# Mutating a nanobody against an HPt domain protein

The target is an HPt domain-containing protein from *Neosynechococcus sphagnicola*. Its site is mostly helical and mixes hydrophobic side chains with acidic ones.

Target sequence: MQEPSHQNDPPSENPINWEFLHQLSDGDTEFQMELLDVFVTDTQSNLDLIKTAIAAQDCRGVEQSAHRIKGASGSLGITAMQSVAATLEDQARDQQLTDAIELLSRLEWLLQTVEAAGSLAS

Starting binder, a 122-residue nanobody: QVQLQESGGGLVQPGGSLTLSCAASGYIGSVLKDGWFRQAPGKENEGVAAIYIRRGKTTYADSVKGRFTISRDNAKDTVYLRMNSLKPEDTAIYYCASVYINREDFDLERYWGQGTQVTVSS

The predicted pose of the binder on its target:
């Protein structure tokens, strides 16, 4: 059992903190899957809005949709997505979309990983 | 705020049937899970049945499997517990409970009804 000696390692590629979700759900794994389904659905919608906003050079639109992803990710303990969304939100607030396509692609990849974890557990 | 109102309890002979209803009113988010709990005199709360809204799964306590059926009318925001082959040990106050997700802040909100008495006695 590898305990505290690895607490300072970089975040895992796995975006889901199952211990956090278990605590949030009182150990109800079927409920965890319901919760992740809502997150995937809502976040995909916000990613689609970000795509459209980037194409239109609509910094406010990018900022607003990234803000929603940041909030939802934070509430579910999905720290990797929260961090990327926060970066995208901050850059869009400063009217800087240079990295927006790359950050969007990273969010899309992370969301696919979350979705796969939900499907596998069902 | 969500309000939960149970109905359908009463006195029934062993081997009889009852159907409990729990109507939800108010709206602040999306329902993820409905359930029924019961508390017999001098005993702790026991989870009886649950229904998970998005995936449609139902679960039952071992003591009621094959006798009880949970179902939901999504248009009416009403969950039902059909109870067949009732036994004296099913005598309890039955409570409905619901878990909602507030999609604005992704917060979980839990609600309980006031309870309805079921008495199984000859």
């Amino acid at each position: 059992m590898q305990e505290p000696s690895h607490q300072n390692d970089p975040p895992s590629e796995n975006p889901i903190n199952w211990e956090f979700l278990h605590q949030l759900s009182d150990g109800d794994t079927e409920f965890q899957m319901e919760l992740l389904d809502v997150f995937v659905t809502d976040t995909q919608s916000n990613l689609d809005l970000i795509k459209t906003a980037i194409a239109a050079q609509d910094c406010r639109g990018v900022e607003q949709s990234a803000h929603r992803i940041k909030g939802a990710s934070g509430s579910l303990g999905i720290t990797a997505m929260q961090s990327v969304a926060a970066t995208l939100e901050d850059q869009a607030r400063d009217q800087q979309l240079t990295d927006a396509i790359e950050l969007l692609s990273r969010l899309e990849w992370l969301l696919q990983t979350v979705e796969a974890a939900g499907s596998l557990a069902s | 705020q969500v309000q939960l109102q149970e109905s359908g309890g009463g006195l029934v002979q062993p081997g009889g049937s009852l159907t409990l209803s729990c109507a939800a009113s108010g709206y602040i988010g999306s329902v993820l899970k409905d359930g029924w709990f019961r508390q017999a005199p001098g005993k702790e709360n026991e989870g009886v049945a649950a229904i998970y809204i998005r995936r449609g799964k139902t679960t039952y306590a071992d003591s009621v499997k094959g006798r009880f059926t949970i179902s939901r009318d999504n248009a009416k925001d009403t969950v039902y517990l059909r109870m067949n082959s009732l036994k004296p040990e099913d005598t309890a106050i039955y409570y409905c409970a619901s878990v909602y997700i507030n999609r604005e802040d992704f917060d979980l909100e839990r609600y309980w009804g006031q309870g309805t008495q079921v008495t199984v006695s000859s």

All structures and effects on binding described here come from computation, not experiment. Numbering is sequential along each chain rather than by an antibody scheme. Mutations are always in the binder, and each variant is built on the running best, initially the starting design.

## K33F + Y52E + I101V

K33 forms a salt bridge with target D28, Y52 hydrogen-bonds to it, and both touch target F31. I101 grazes target L35 and V38. What would you anticipate for binding from K33F + Y52E + I101V?

Result: A large predicted decline. No reliable pose emerges. Removing both partners of target D28 while adding a negative charge nearby may be responsible.

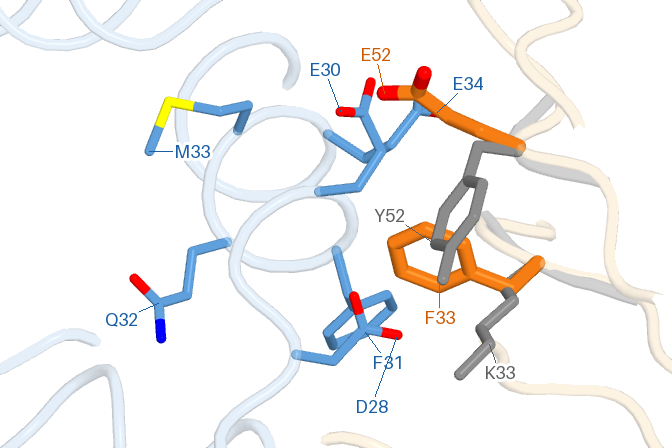
Y52E and K33F overlaid on the earlier pose near target D28, E30 and F31, with old side chains gray, new ones orange and target residues blue. Only one of the repeated predictions is pictured each time, with dashes for its possible hydrogen bonds; only those that persist from model to model count as bonds in the text.

## Y52F + R55N + L108V

Y52 hydrogen-bonds to target D28, R55 pairs with target D37, and L108 lies against target L24, F31 and L35. How does this variant look for binding?

Result: Poor; predicted binding deteriorates sharply. The binder cannot be placed with confidence. It gives up a hydroxyl, a positive charge and hydrophobic bulk, any of which could matter.

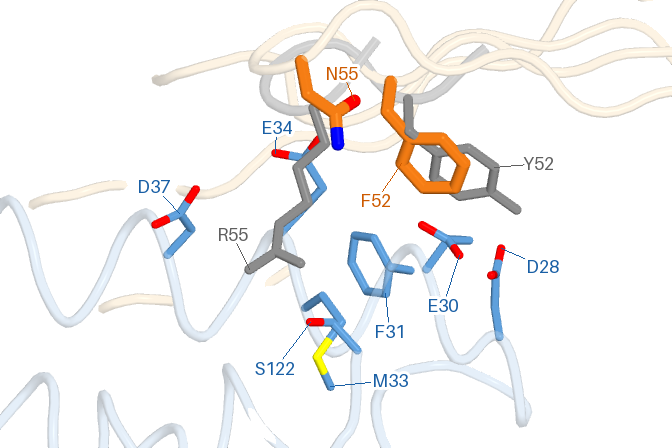
Y52F and R55N near target D28, F31 and D37.

## V99I

V99, in CDR3, rests against target F31. Is binding impaired by V99I?

Result: Not at all; predicted binding is enhanced, and this becomes the running best. I99 touches the same ring, and its extra carbon probably fills the space more snugly.

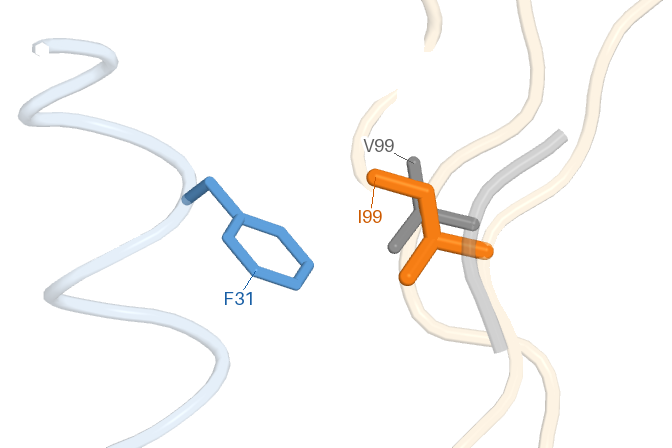
V99I beside target F31.

## L32E

L32, in CDR1, contacts target F31 and L35. Does L32E represent an improvement in binding?

Result: No, a predicted regression. Glutamate keeps target F31, loses L35 and sits close to target E34. Repulsion between the two acids is a likely cause.

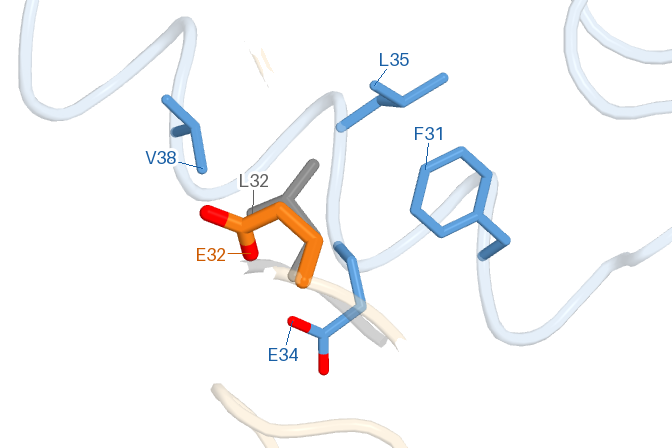
L32E near target F31, E34 and L35.

## L32T + K33L + L108A

All three original residues touch target F31, and K33 also pairs with target D28. For binding, is this variant an upgrade or a downgrade?

Result: A steep predicted downgrade. There is no dependable pose to inspect, but thinner packing around target F31 and the missing salt bridge are plausible causes.

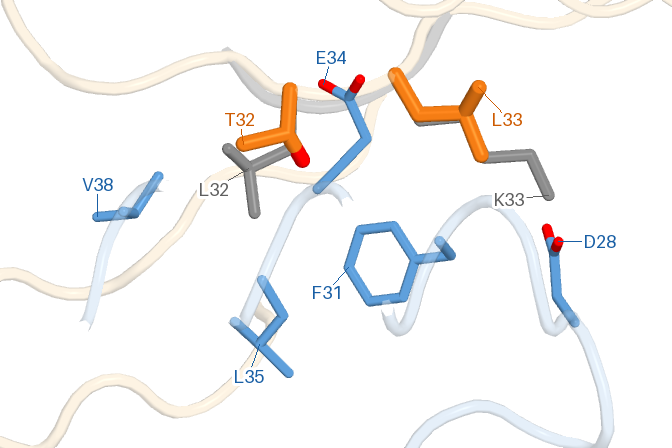
L32T and K33L overlaid on the earlier pose near target D28, F31 and L35.

## L32F + R55N + K57N

L32 touches target F31 and L35, while R55 and K57 form salt bridges with target D37 and E30, respectively. Do these mutations strengthen the binder's hold?

Result: No, modelled binding gets much weaker. F32 adds contact with target E34, both asparagines hydrogen-bond to target E30, and binder R54 now pairs with target D37. These gains probably cannot replace two positive charges facing an acidic helix.

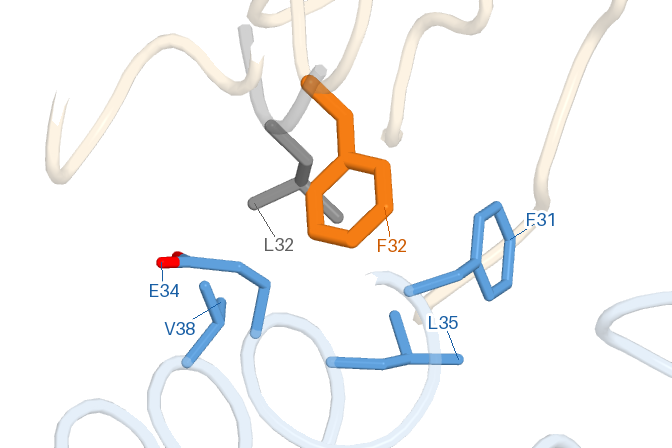
L32F near target F31, E34 and L35.

## I101L

I101, in CDR3, leans on target V38. If you tried I101L, what outcome would you anticipate?

Result: Essentially no change in predicted binding, so the running best stays. Leucine makes the same contact, suggesting that either isomer serves.

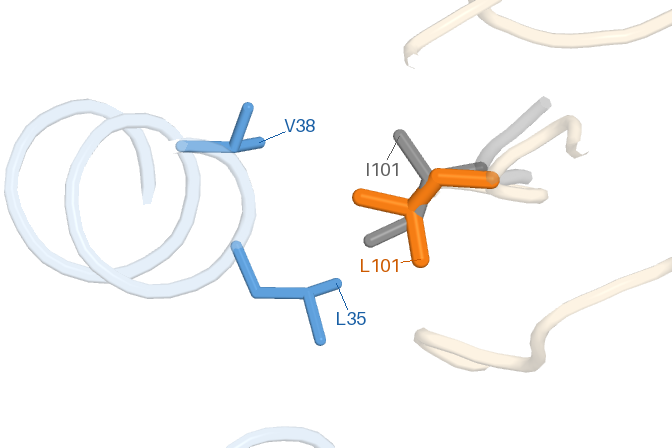
I101L beside target L35 and V38.

## R55G + K57R + I99F

R55 contacts target M33, E34 and D37, K57 pairs with target E30, and I99 touches target F31. How does this combination look for binding?

Result: Poor; computed binding deteriorates. R57 and F99 keep their partners, but G55 makes no lasting contact. Losing that arginine may be the cost, even though binder R54 takes over its salt bridge.

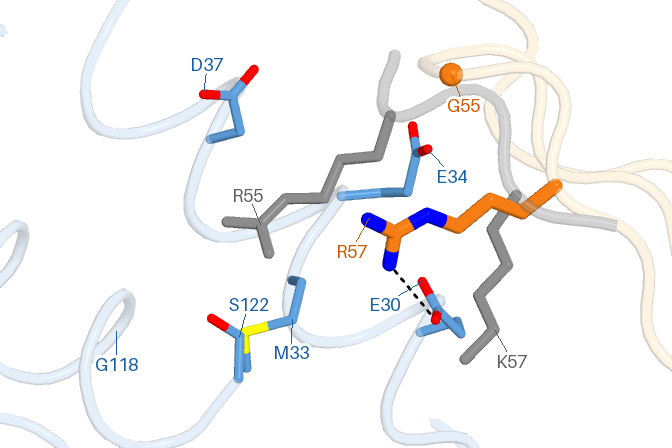
R55G and K57R near target E30, M33, E34 and D37.

## R54N + I99F + F106V

R54 lies along target E34, D37 and V38 and hydrogen-bonds to T41. Binder I99 touches target F31, and F106 covers target V38, F39, A72, S75 and L76. Is binding impaired here?

Result: Yes, it is predicted to be impaired. F99 keeps its contact, but N54 reaches only target E34, and V106 only target A72 and S75. The shorter side chains probably leave too much surface uncovered.

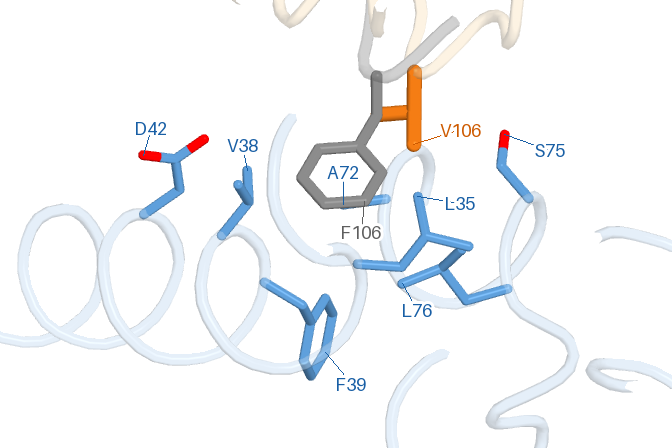
F106V near target V38, F39, A72, S75 and L76.

## S30E + I99V + R110K

S30 has no stable contact, and I99 touches target F31. R110 pairs with target D26 and hydrogen-bonds to the backbone of target L24. Is this variant an improvement?

Result: No; predicted binding is neither better nor worse, and the variant is set aside. The new glutamate grazes target V38, V99 still meets target F31, and K110 keeps only the salt bridge. The other mutations may offset the return to valine.

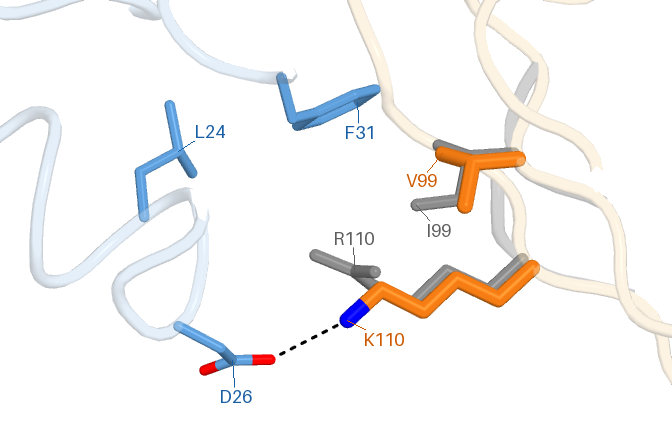
R110K and I99V near target L24, D26 and F31.

## E104D + F106Y + R110E

E104 has no regular partner, F106 covers the patch around target F39, and R110 engages target L24 and D26. Is this an upgrade or a downgrade?

Result: Neither; a sideways move in predicted binding, and it is not kept. Y106 adds hydrogen bonds to target D42 and the V38 backbone. Binder E110 disengages, and binder K57 loses its salt bridge, so gains and losses may cancel.

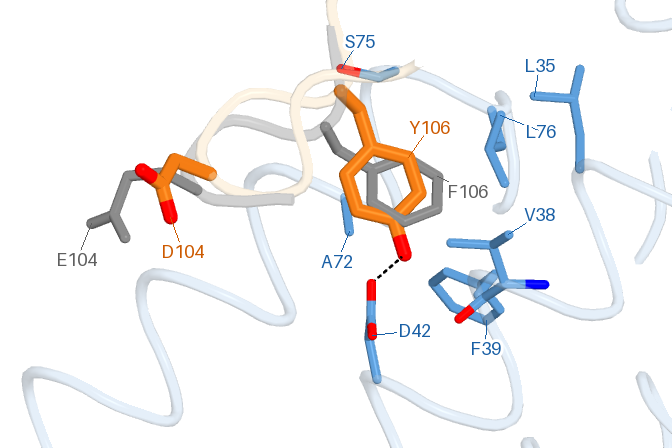
F106Y and E104D with target V38, F39 and D42.

## R55Y + F106P + R110H

R55 and R110 pair with target D37 and D26, respectively, while F106 sits against target F39 and its neighbours. Does this variant tighten the binder's grip?

Result: No, predicted binding gets far weaker. The pose is uncertain. Two salt bridges are presumably lost, and proline may distort CDR3 as well as removing its aromatic contact.

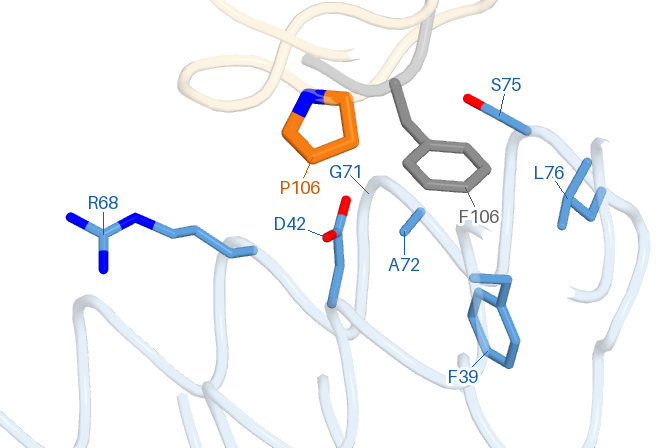
F106P near target F39, A72, S75 and L76.

## R54F + I101L + R110K

R54 stretches from target E34 to T41, I101 touches target V38, and R110 engages target L24 and D26. What would you expect from these three mutations?

Result: An improvement in predicted binding, and all three join the running best. F54 lies against target E34, D37, V38 and T41 and keeps the backbone hydrogen bond to E34. Binder K110 retains both partners, while L101 only brushes target V38. The ring may suit this helix face, though no variant tests it alone.

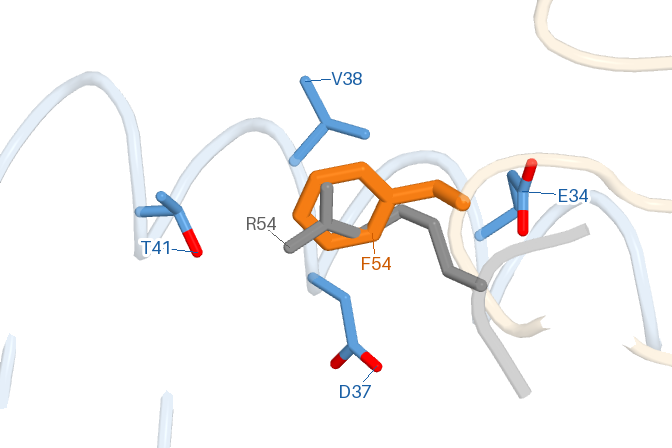
R54F beside target E34, D37, V38 and T41.

## L32P + I99V + F106M

L32 and I99 touch target F31. F106 covers the patch around target F39 and makes a backbone hydrogen bond to target S75. How does this set look for binding?

Result: Poor; modelled binding deteriorates. P32 and V99 still reach target F31, while M106 gains target L35 and loses S75. The missing ring, the smaller valine or a proline-constrained CDR1 could each contribute.

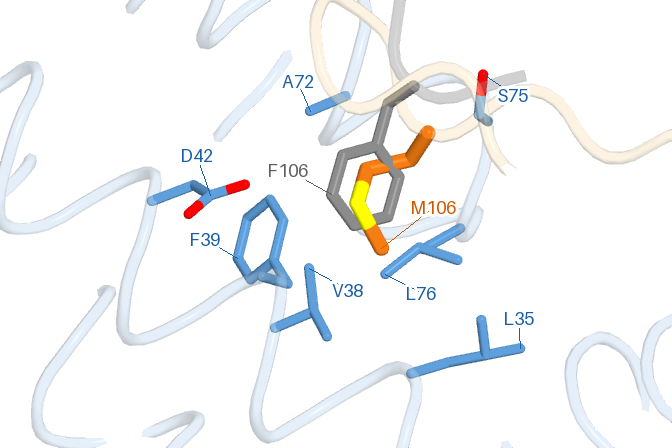
F106M near target L35, F39, S75 and L76.

## Y52F + F54P + L101I

Y52 hydrogen-bonds to target D28, F54 spans target E34 to T41, and L101 skims target V38. Do these mutations impair binding?

Result: Yes, severely, in the prediction. F52 still packs but lacks the hydrogen bond, and P54 touches only target E34. Binder positions 53 and 54 both lose their backbone hydrogen bonds to that glutamate, suggesting that CDR2 no longer seats well.

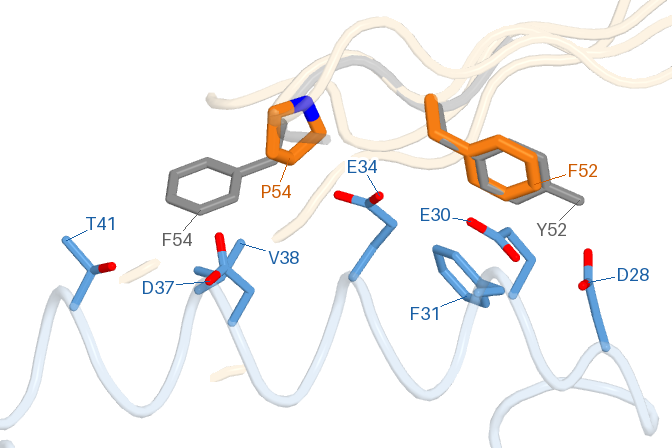
Y52F and F54P near target D28, F31, E34 and T41.

## Y52K + L101Y + K110V

Y52 contacts target D28, E30 and F31, L101 grazes target V38, and K110 engages target L24 and D26. Does this variant represent an improvement?

Result: No, a major predicted regression. No trustworthy pose is found. Lysine may be a poor substitute for tyrosine's flat ring, and valine cannot form a salt bridge with target D26.

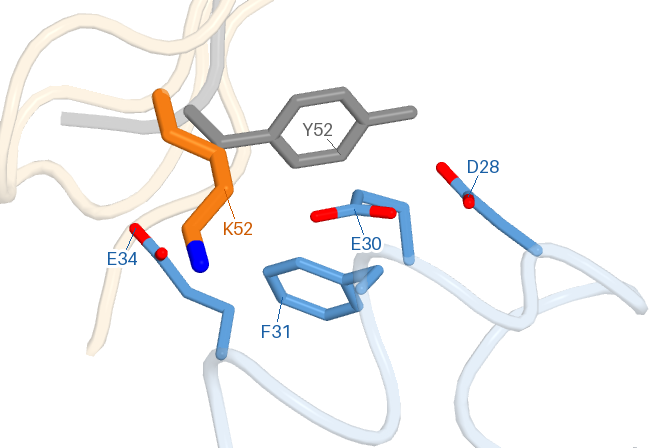
Y52K overlaid on the earlier pose near target D28, E30 and F31.

## G56R + T58I + F106W

G56 and T58, in CDR2, make no consistent contact. F106 covers target V38, F39, A72, S75 and L76. For binding, is this an upgrade or a downgrade?

Result: A predicted upgrade, and all three mutations carry forward. W106 keeps those contacts and adds a hydrogen bond to target D42, while R56 and I58 find no steady partner. Tryptophan's broad ring and NH donor offer a plausible explanation, but the added positive charge could also help near an acidic target.

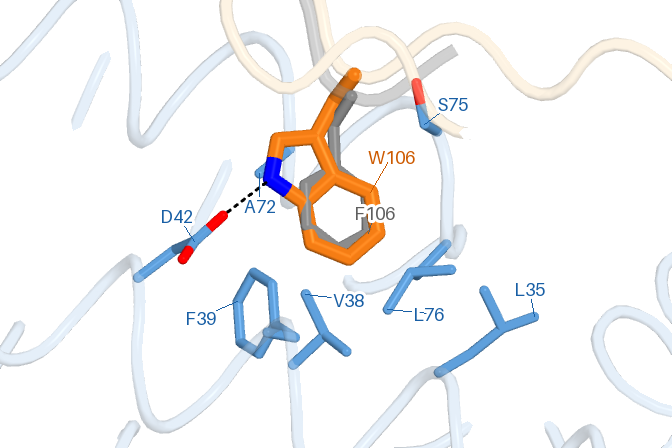
F106W near target F39, D42, A72 and L76.

## L32F + Y52R + D105N

L32 touches target F31, Y52 contacts target D28, E30 and F31, and D105 brushes target S75. Does this variant strengthen the binder's hold?

Result: No, computed binding gets much weaker. F32 gains contacts and R52 forms a salt bridge with target D28, but R52 does not pack against target E30 or F31. Charge pairing may be unable to replace the tyrosine's fit, though the other mutations could share the blame.

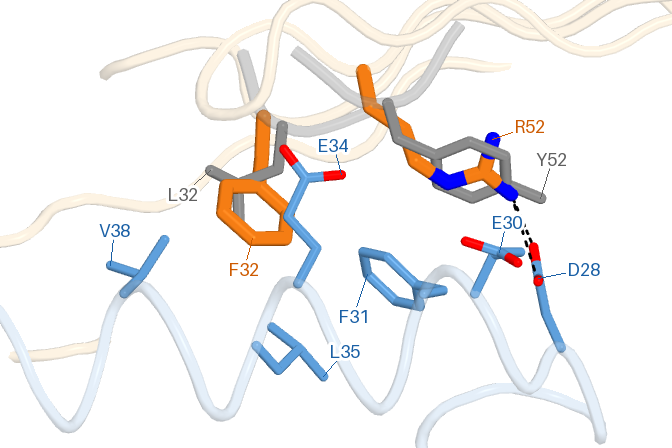
Y52R and L32F near target D28, E30, F31 and E34.

## Which design comes out best?

The overall best carries R54F + G56R + T58I + V99I + I101L + F106W + R110K. It is predicted to bind far better than the starting design, and its interface is modelled with confidence.

Final sequence: QVQLQESGGGLVQPGGSLTLSCAASGYIGSVLKDGWFRQAPGKENEGVAAIYIFRRKITYADSVKGRFTISRDNAKDTVYLRMNSLKPEDTAIYYCASIYLNREDWDLEKYWGQGTQVTVSS

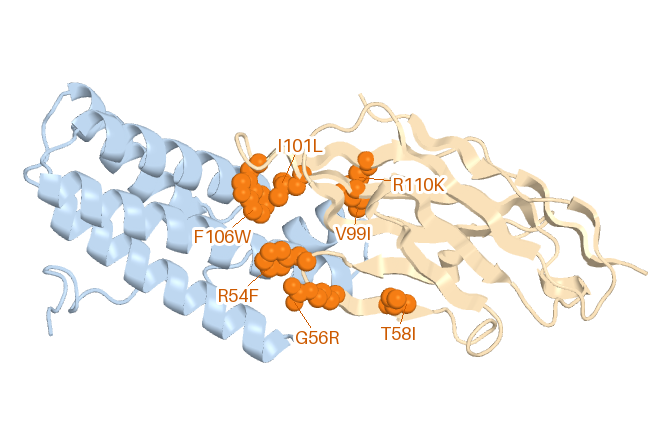
The whole final complex, with the target pale blue, the binder pale orange and side chains that differ from the start as orange spheres.

## What does this target want from a binder?

The predictions favor hydrophobic cover over target L24, F31 and L35, supplied by binder L32, I99 and L108. Only V99I shows a gain on its own; the other favored side chains are inferred largely from combined mutations. Position 106 appears to want a large aromatic that can also hydrogen-bond to target D42, and position 54 accommodates phenylalanine against target V38 and T41.

Around this core, the predictions favor positive partners for the target's acids: binder K33 for target D28, R55 and K57 for target D37 and E30, and lysine or arginine at 110 for target D26. They also favor keeping binder Y52, which combines ring packing with a hydrogen bond. Every variant replacing it fares far worse, though each carries other mutations.

The changes to avoid, by these predictions, are an acid at binder position 32, loss of the arginine at 55, smaller side chains at 108, non-aromatic ones at 106, and proline at contact positions in the loops.